Antibody variants against stage V sporulation protein S

A phenylalanine on a helix is the only aromatic residue in this site on stage V sporulation protein S from Clostridia. The rest of the site mixes aliphatic, polar and charged side chains, and the binder is an antibody Fv. Every structure and binding effect described here is predicted by computation, not measured.

Target sequence: MNVQVLRVSGDSNANAVAQVIIEYVLKDSIIHIDCIGIKAAYATIKALIQTTEFLVKDGYRFNLRPYYIKVNTAENGMHPVSKTAIRWTLIAKKK

Starting design: VH: EVQLVESGGGLVQPGRSLRLSCAASGFTIRYYMMNWVRQAPGKGLEWVSGIISPGGTASYADSVQGRFTISRDNGKNSLYLQMNSLRAEDTALYFCAKVNTSSIYGLVIDVWGQGTMVTVSS VL: QSELTQPRSVSGSPGQSVTISCTGSSSLSLDGLYVHWYQQHPGKAPKLLISGNSNRPSGVPDRFSGSKSGNTASLTISGLQAEDEADYYCQSDGDDESQMVFGTGTDVTVL

This is the structural model for those sequences.
Amino acid sequence: MNVQVLRVSGDSNANAVAQVIIEYVLKDSIIHIDCIGIKAAYATIKALIQTTEFLVKDGYRFNLRPYYIKVNTAENGMHPVSKTAIRWTLIAKKK
Amino acid sequence: EVQLVESGGGLVQPGRSLRLSCAASGFTIRYYMMNWVRQAPGKGLEWVSGIISPGGTASYADSVQGRFTISRDNGKNSLYLQMNSLRAEDTALYFCAKVNTSSIYGLVIDVWGQGTMVTVSS
Amino acid sequence: QSELTQPRSVSGSPGQSVTISCTGSSSLSLDGLYVHWYQQHPGKAPKLLISGNSNRPSGVPDRFSGSKSGNTASLTISGLQAEDEADYYCQSDGDDESQMVFGTGTDVTVL
Repeated sequence: MNVQVLRVSGDSNANAVAQVIIEYVLKDSIIHIDCIGIKAAYATIKALIQTTEFLVKDGYRFNLRPYYIKVNTAENGMHPVSKTAIRWTLIAKKK
Repeated sequence: EVQLVESGGGLVQPGRSLRLSCAASGFTIRYYMMNWVRQAPGKGLEWVSGIISPGGTASYADSVQGRFTISRDNGKNSLYLQMNSLRAEDTALYFCAKVNTSSIYGLVIDVWGQGTMVTVSS
Repeated sequence: QSELTQPRSVSGSPGQSVTISCTGSSSLSLDGLYVHWYQQHPGKAPKLLISGNSNRPSGVPDRFSGSKSGNTASLTISGLQAEDEADYYCQSDGDDESQMVFGTGTDVTVL
């Protein structure tokens, strides 16, 4: 069982993010999609809408759950900073 | 292995229609955003149209909006461009293009066809 | 017409470095967007050279490098070779995420 972690930034293109998620679904992966901040969260939601439309149309059964996680980041130097991210976990199986 | 082959170009008169085809092999187009990009003789690249997966939402450059229609047939693994009300300025080499899935950095083309030439002339 | 401006031509001698700029406009700022680069030899289809500002796909020589600062992206060819003589295009997203915009193109000549 492959687990993939995808980190979405505020600069990410939602169509591109959706295509990456779909590629992981085709490889039978569990996907975690992480985002920090408003722009990244919006890009993630748009990408997930496109992804779920594909999953429904292509005959997938799926579970998609958001929750908070803590991540360490090394912004502006070597000192890690703990930040709260939103994680979406997607598990999809072909019916 | 991965390949895009365009066809359907030719010489047509202004105001007429033409339909371009692009046959894909080595991958399944259903999963990818597909595009048409054109290049007038001696000129630069110009994006014409794209169609995303899943719902088949299409987008168009302002210069072709309302005249061109992009579509795909996933059963035939093929992309199409219906070009109506053709004008002299539509004269170009038309490329079929596939968006890359290895990056979230935006719309990156990783596979191009060889192009099919459309000439609109009296 | 194009929202991404490149110099029309650039030239250099073999072994020298050349840099091609790609500058956004008032209607399309590259700040907050990624820029990609394509190489096109005469009579051939374009080929991806750089993605995501600076990432080099497998098979692209390491003499090609990309960067972006604010509203300007740059492609640098170090150690210029005869086969680098070609047209080069930058590309980014358009105003909405489903559109693409190509730069005006740059003709690189090897002297």

Numbering is sequential along each chain. Binder residues are marked heavy or light, and unmarked residues belong to the target. Each variant is built on and compared with the incumbent, the best design so far.

Is heavy Y31Q/S103R expected to bind the target worse? Heavy Tyr31 in CDR-H1 rests against Leu26 and Phe54, while heavy Ser103 in CDR-H3 grazes Ala16 and Val20. Yes, predicted binding is worse, and the starting design stays. No reliable bound structure emerges. Glutamine may cover the hydrophobic pair poorly, or arginine may crowd a nonpolar surface.

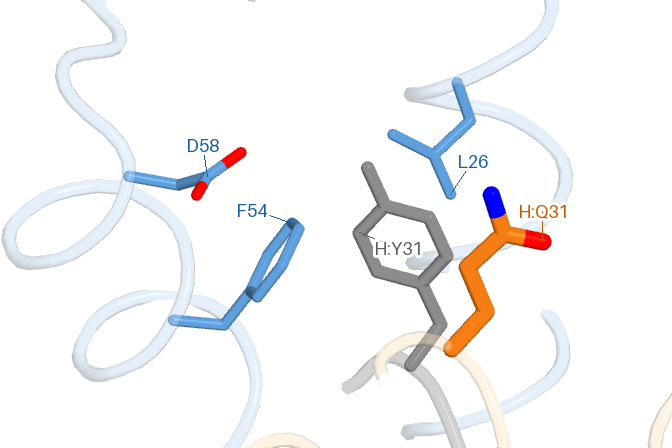
Heavy Y31Q, with the old side chain in gray, the new one in orange, and target Leu26, Phe54 and Asp58 in blue. In every panel, a dashed line is a polar contact in that particular model; only those that persist from model to model count as bonds in the text.

Is heavy R30M/M33I worth synthesizing for tighter binding? In CDR-H1, heavy Arg30 forms a salt bridge with Asp58, and heavy Met33 makes a backbone hydrogen bond to Gln19. Yes, probably: modelled binding improves, and this becomes the incumbent. Heavy Met30 trades the salt bridge for contact with Phe54. Heavy Ile33 keeps the backbone bond and lies against Asn15 and Gln19, and heavy Tyr32 also meets Gln19. The added packing may outweigh the lost charge pair.

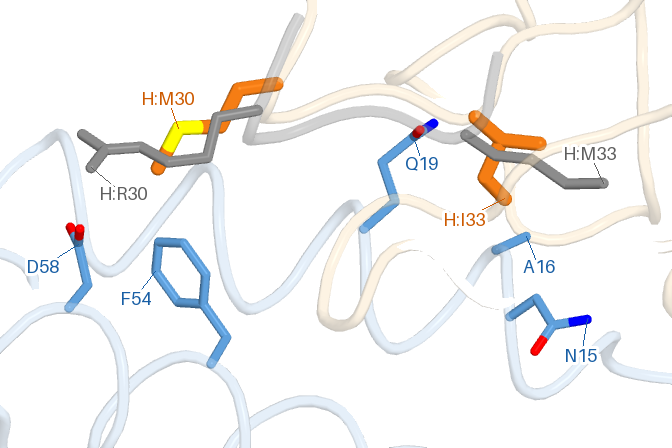
Heavy R30M/M33I with target Asn15, Ala16, Gln19, Phe54 and Asp58.

Does heavy I33P/P54Y improve complementarity? It replaces heavy Ile33, against Asn15 and Gln19, and heavy Pro54 in CDR-H2, against Gln50 and Phe54. No, predicted binding is far worse, and the variant is dropped. It has no dependable placement on the target. Proline lacks a backbone amide hydrogen and restricts the chain, so adding one and removing another could distort both loops.

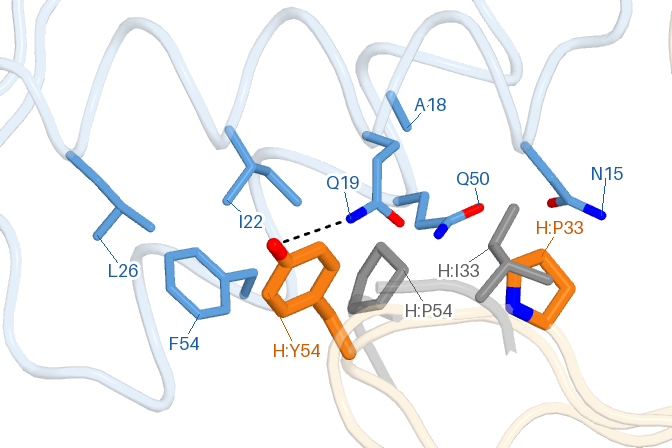
Heavy I33P/P54Y with target residues including Asn15, Gln19, Gln50 and Phe54.

Is heavy Y32N with light S98N a gain in affinity? Heavy Tyr32 leans on Gln19, and light Ser98 in CDR-L3 just reaches Asn15. No, computed affinity is about the same, so the incumbent stays. Light Asn98 hydrogen-bonds to Asn15 and light Tyr34 to Ser9, but heavy Asn32 only brushes Gln19 and heavy Ile104 loses its backbone bond with Asn13. Gains and losses may cancel.

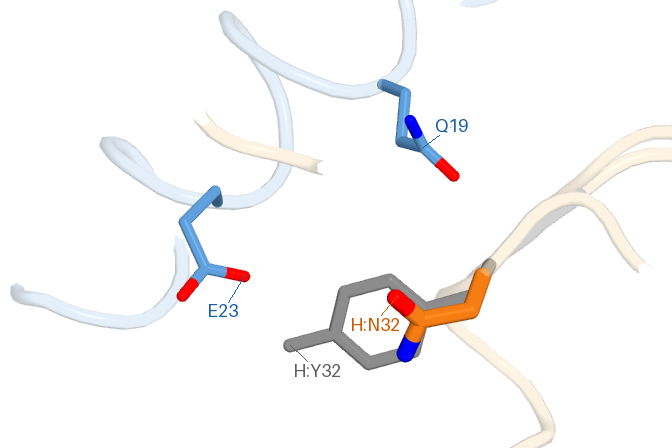
Heavy Y32N with target Gln19 and Glu23.

Will heavy M30K/T101S bind worse? Heavy Met30 touches Phe54, and heavy Thr101 in CDR-H3 touches Gln19. No, it is predicted to bind better, and both mutations carry forward. Heavy Lys30 restores the salt bridge with Asp58, although it sits near the positive Lys94. Heavy Ser101 contacts Gln19 and Glu23, and heavy Tyr32 shifts from Gln19 to Glu23, adding a hydrogen bond. Better pairing with these two acidic residues is a plausible cause.

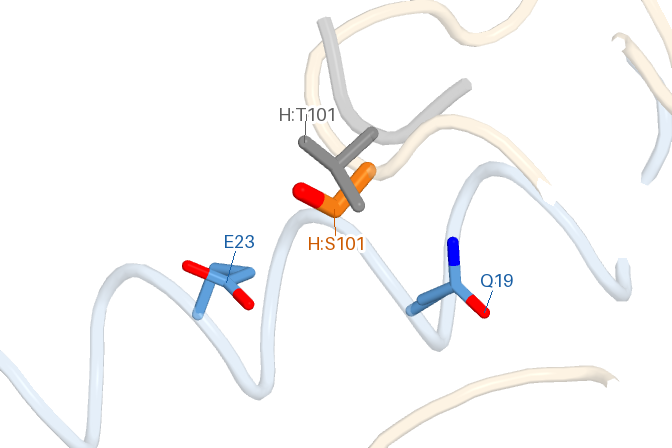
Heavy T101S with target Gln19 and Glu23.

Is heavy Y32L/S103D worth making for tighter binding? Heavy Tyr32 lies against Glu23 and hydrogen-bonds to it, while heavy Ser103 skims Ala16 and Val20. Probably not: predicted binding looks unchanged, and neither mutation is kept. Heavy Leu32 settles on Gln19, and heavy Asp103 stays peripheral. Heavy Tyr31 gains contact with Gln19 and Ile22 and takes over the bond to Glu23, which may compensate.

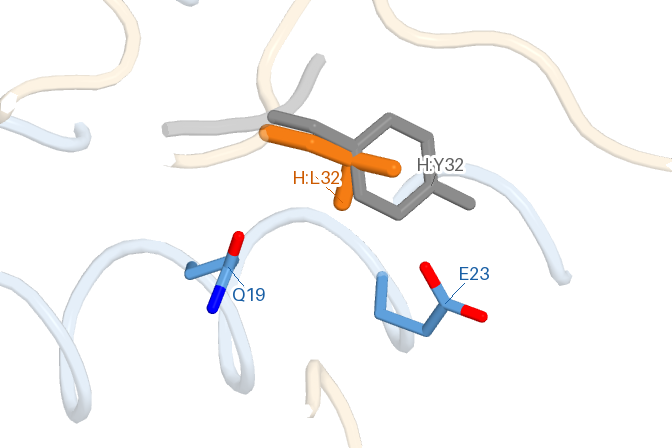
Heavy Y32L with target Gln19 and Glu23.

Does heavy Y31L/L107N fit the target better? Heavy Tyr31 covers Leu26 and Phe54, and heavy Leu107 in CDR-H3 rests on Asn13. No, modelled binding worsens greatly, and the incumbent stands. With no trustworthy complex to inspect, one can only infer that lost packing at either position is responsible.

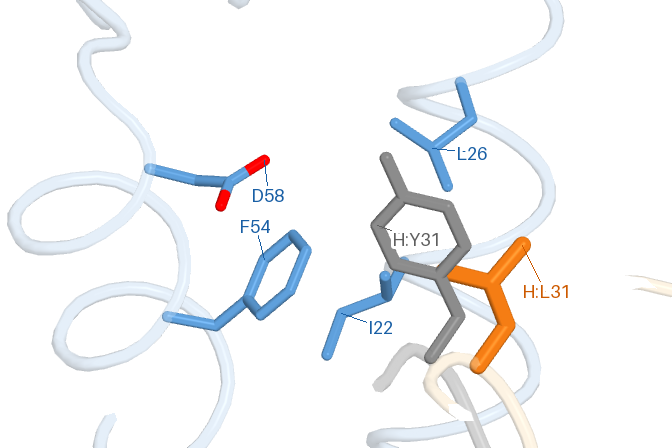
Heavy Y31L with target Ile22, Leu26, Phe54 and Asp58.

Does heavy Y31L/L107Y raise affinity? Again the changes fall on heavy Tyr31, over Leu26 and Phe54, and heavy Leu107, on Asn13. No, predicted affinity falls sharply, and the variant is set aside. Heavy Leu31 keeps Leu26 but loses Phe54. Heavy Tyr107 touches Asn13 and Asn15 and hydrogen-bonds to the latter, while heavy Ile104 loses its backbone bond with Asn13. The new polar contacts apparently cannot make up for such losses.

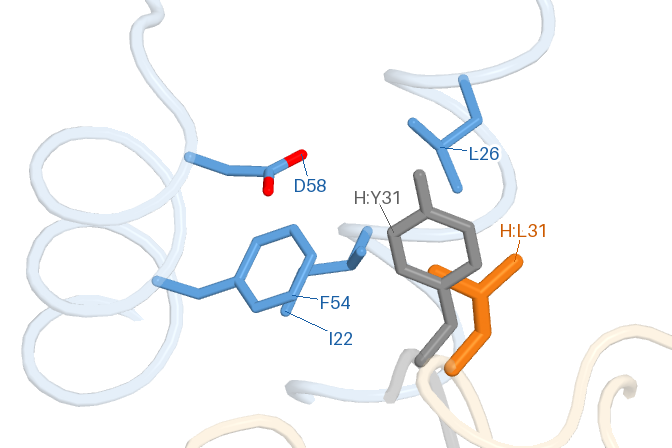
Heavy Y31L beside target Ile22, Leu26, Phe54 and Asp58.

Is heavy L107T with light G32Y going to bind worse? Heavy Leu107 sits against Asn13, and light Gly32 in CDR-L1 grazes Asp11. Yes, the prediction is far worse, so the incumbent remains. Heavy Thr107 scarcely reaches Asn13, light Tyr32 gains no hold on Asp11, and light Glu97 loses a backbone bond to Asn15. Threonine may be too short, or the light loop may need glycine's flexibility.

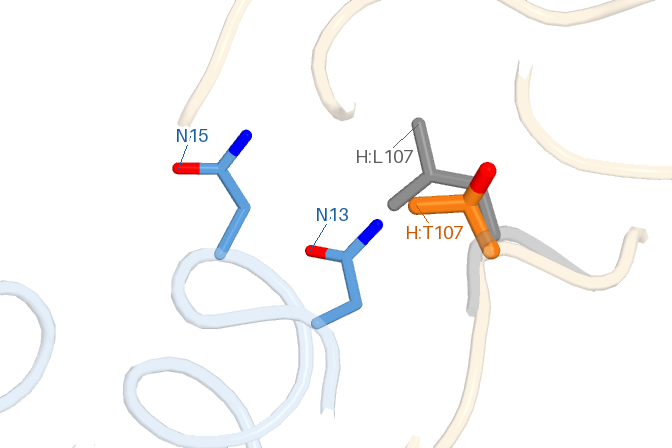
Heavy L107T with target Asn13 and Asn15.

Would heavy I52L with light Y34N repay synthesis as a tighter binder? Heavy Ile52 in CDR-H2 contacts Asn15, and light Tyr34 in CDR-L1 contacts Asp11. Probably not: computed binding is about equal, and the incumbent is retained. Heavy Leu52 still meets Asn15, light Asn34 hydrogen-bonds to Asp11, and heavy Tyr105 moves against Asp11. These look like even exchanges.

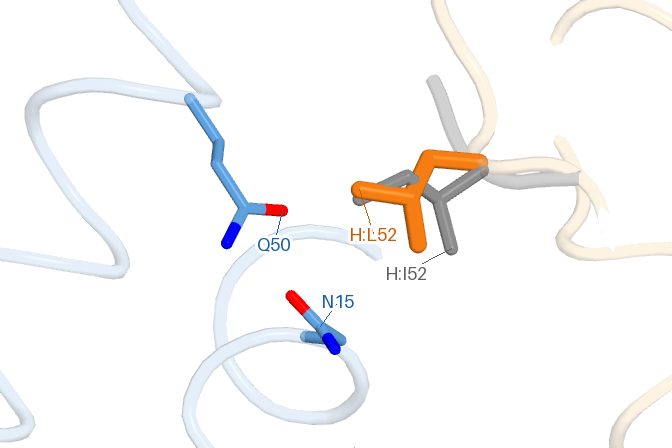
Heavy I52L with target Asn15 and Gln50.

Does heavy Y31L/I33S improve complementarity? Heavy Tyr31 lies over Leu26 and Phe54, and heavy Ile33 engages Asn15 and Gln19. No, binding is predicted to be much weaker, and neither mutation is kept. No convincing bound arrangement appears. Shrinking both side chains probably strips too much packing from CDR-H1.

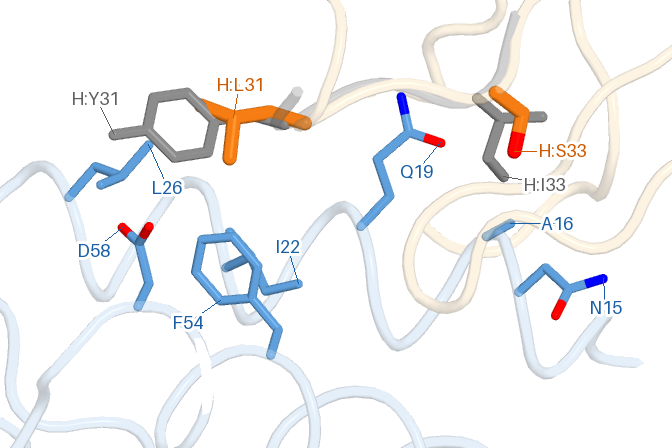
Heavy Y31L/I33S with target residues including Asn15, Gln19, Leu26 and Phe54.

Is heavy Y32N/G55D a gain-of-affinity pair? Heavy Tyr32 touches and hydrogen-bonds to Glu23, and heavy Gly55 in CDR-H2 brushes Lys57. No, expected affinity is essentially unchanged, and so the incumbent holds. Heavy Asn32 only skims Gln19, and heavy Asp55 finds no stable partner, even in the oppositely charged Lys57. The contacts of heavy Tyr32 again seem replaceable.

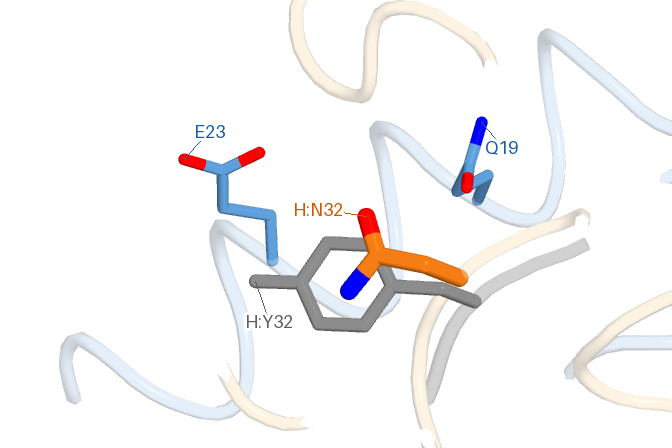
Heavy Y32N beside target Gln19 and Glu23.

Will heavy S53P/N100S bind worse? In the incumbent, heavy Ser53 in CDR-H2 just reaches Gln50, and heavy Asn100 in CDR-H3 makes a backbone hydrogen bond to Gln19. No, predicted binding is far better, and this becomes the incumbent. Heavy Pro53 presses against Phe54, and heavy Ser100 keeps the backbone bond. Among other shifts, heavy Tyr31 reaches Ile22 and heavy Pro54 reaches Lys57. Proline may stiffen the loop while offering a nonpolar ring to Phe54, though its effect cannot be separated from the serine's.

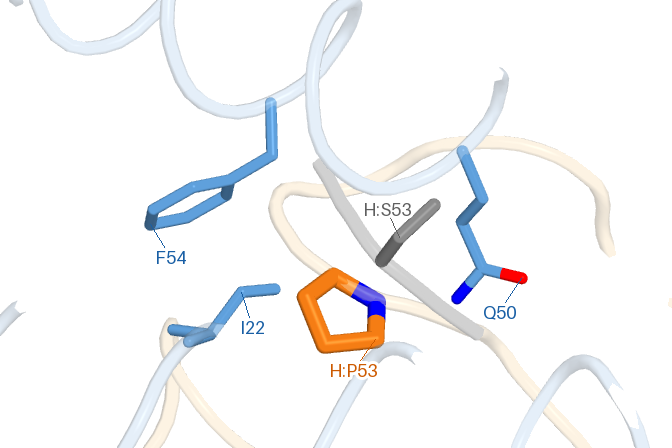
Heavy S53P with target Ile22, Gln50 and Phe54.

Is heavy I52Y/G106A worth synthesizing for tighter binding? Heavy Ile52 now rests on Gln50, and heavy Gly106 in CDR-H3 grazes Asn13 and Ala16. No, it is expected to bind worse and is not kept. Heavy Tyr52 contacts Asn15, heavy Ala106 remains marginal, and heavy Pro54 leaves Phe54 and Lys57 for Gln50. The added bulk may displace CDR-H2.

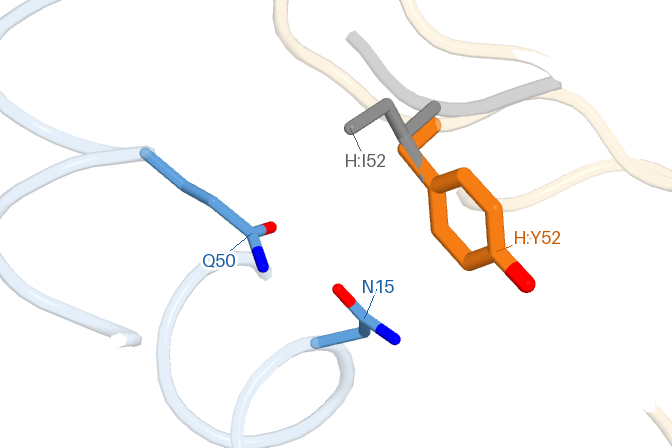
Heavy I52Y with target Asn15 and Gln50.

Does heavy Y31H with light D93N improve the fit? Heavy Tyr31 spans Ile22, Leu26 and Phe54, and light Asp93 in CDR-L3 hydrogen-bonds to Asn13. No, modelled binding worsens, and the incumbent stays. Heavy His31 keeps Leu26 and Phe54 but loses Ile22, and light Asn93 loses the hydrogen bond. Either the smaller ring or the weaker, neutral acceptor could be the cause.

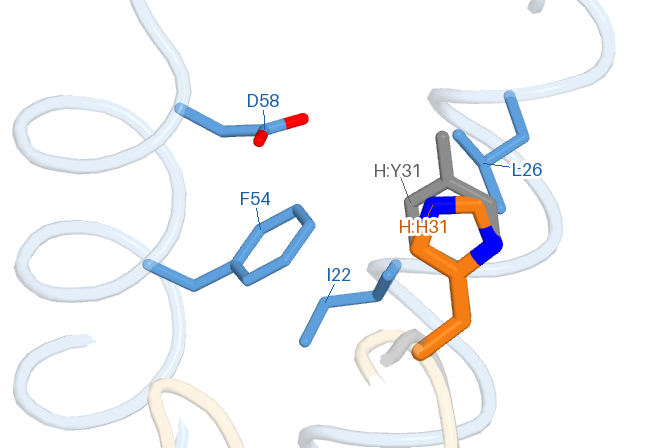
Heavy Y31H with target Ile22, Leu26, Phe54 and Asp58.

The best design overall carries heavy R30K/M33I/S53P/N100S/T101S and an unchanged light chain. It is predicted to bind far better than the start, with a confidently modelled interface.

Final design: VH: EVQLVESGGGLVQPGRSLRLSCAASGFTIKYYIMNWVRQAPGKGLEWVSGIIPPGGTASYADSVQGRFTISRDNGKNSLYLQMNSLRAEDTALYFCAKVSSSSIYGLVIDVWGQGTMVTVSS VL: QSELTQPRSVSGSPGQSVTISCTGSSSLSLDGLYVHWYQQHPGKAPKLLISGNSNRPSGVPDRFSGSKSGNTASLTISGLQAEDEADYYCQSDGDDESQMVFGTGTDVTVL

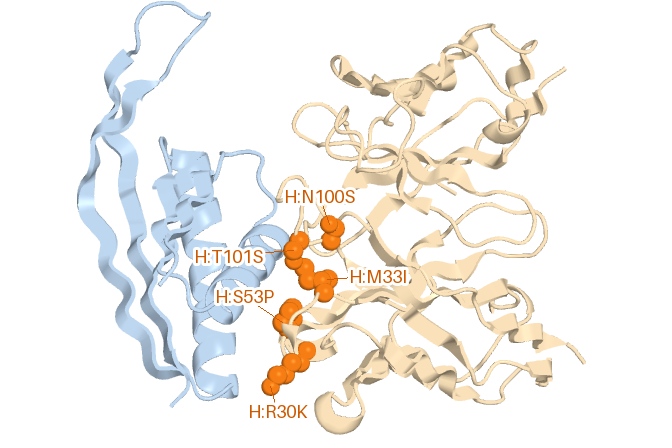
The final complex, with the target in pale blue, the binder in pale orange, and side chains that differ from the start as orange spheres.

The predictions favor a binder that covers the hydrophobic patch of Ile22, Leu26 and Phe54, using a large aromatic at heavy 31 and prolines at heavy 53 and 54. They favor aliphatic side chains at heavy 33 and 52, backbone bonds to Gln19 from heavy 33, 99 and 100, and a small hydroxyl at heavy 101 for Gln19 and Glu23. Heavy Lys30 pairs with Asp58, although one variant improved without that salt bridge.

Elsewhere, the favored design sets hydrophobic heavy Ile104 against Leu6, Ser12, Val17 and Val20, and heavy Leu107 against Asn13. Acidic light Asp93 and Glu97 engage Asn13 and Lys46, respectively. Heavy 32 and light 34 appear tolerant of change. The predictions argue against replacing heavy Tyr31, Pro54 or Leu107, putting proline or serine at heavy 33, or enlarging heavy 52, with the caution that each was tried only alongside a second mutation.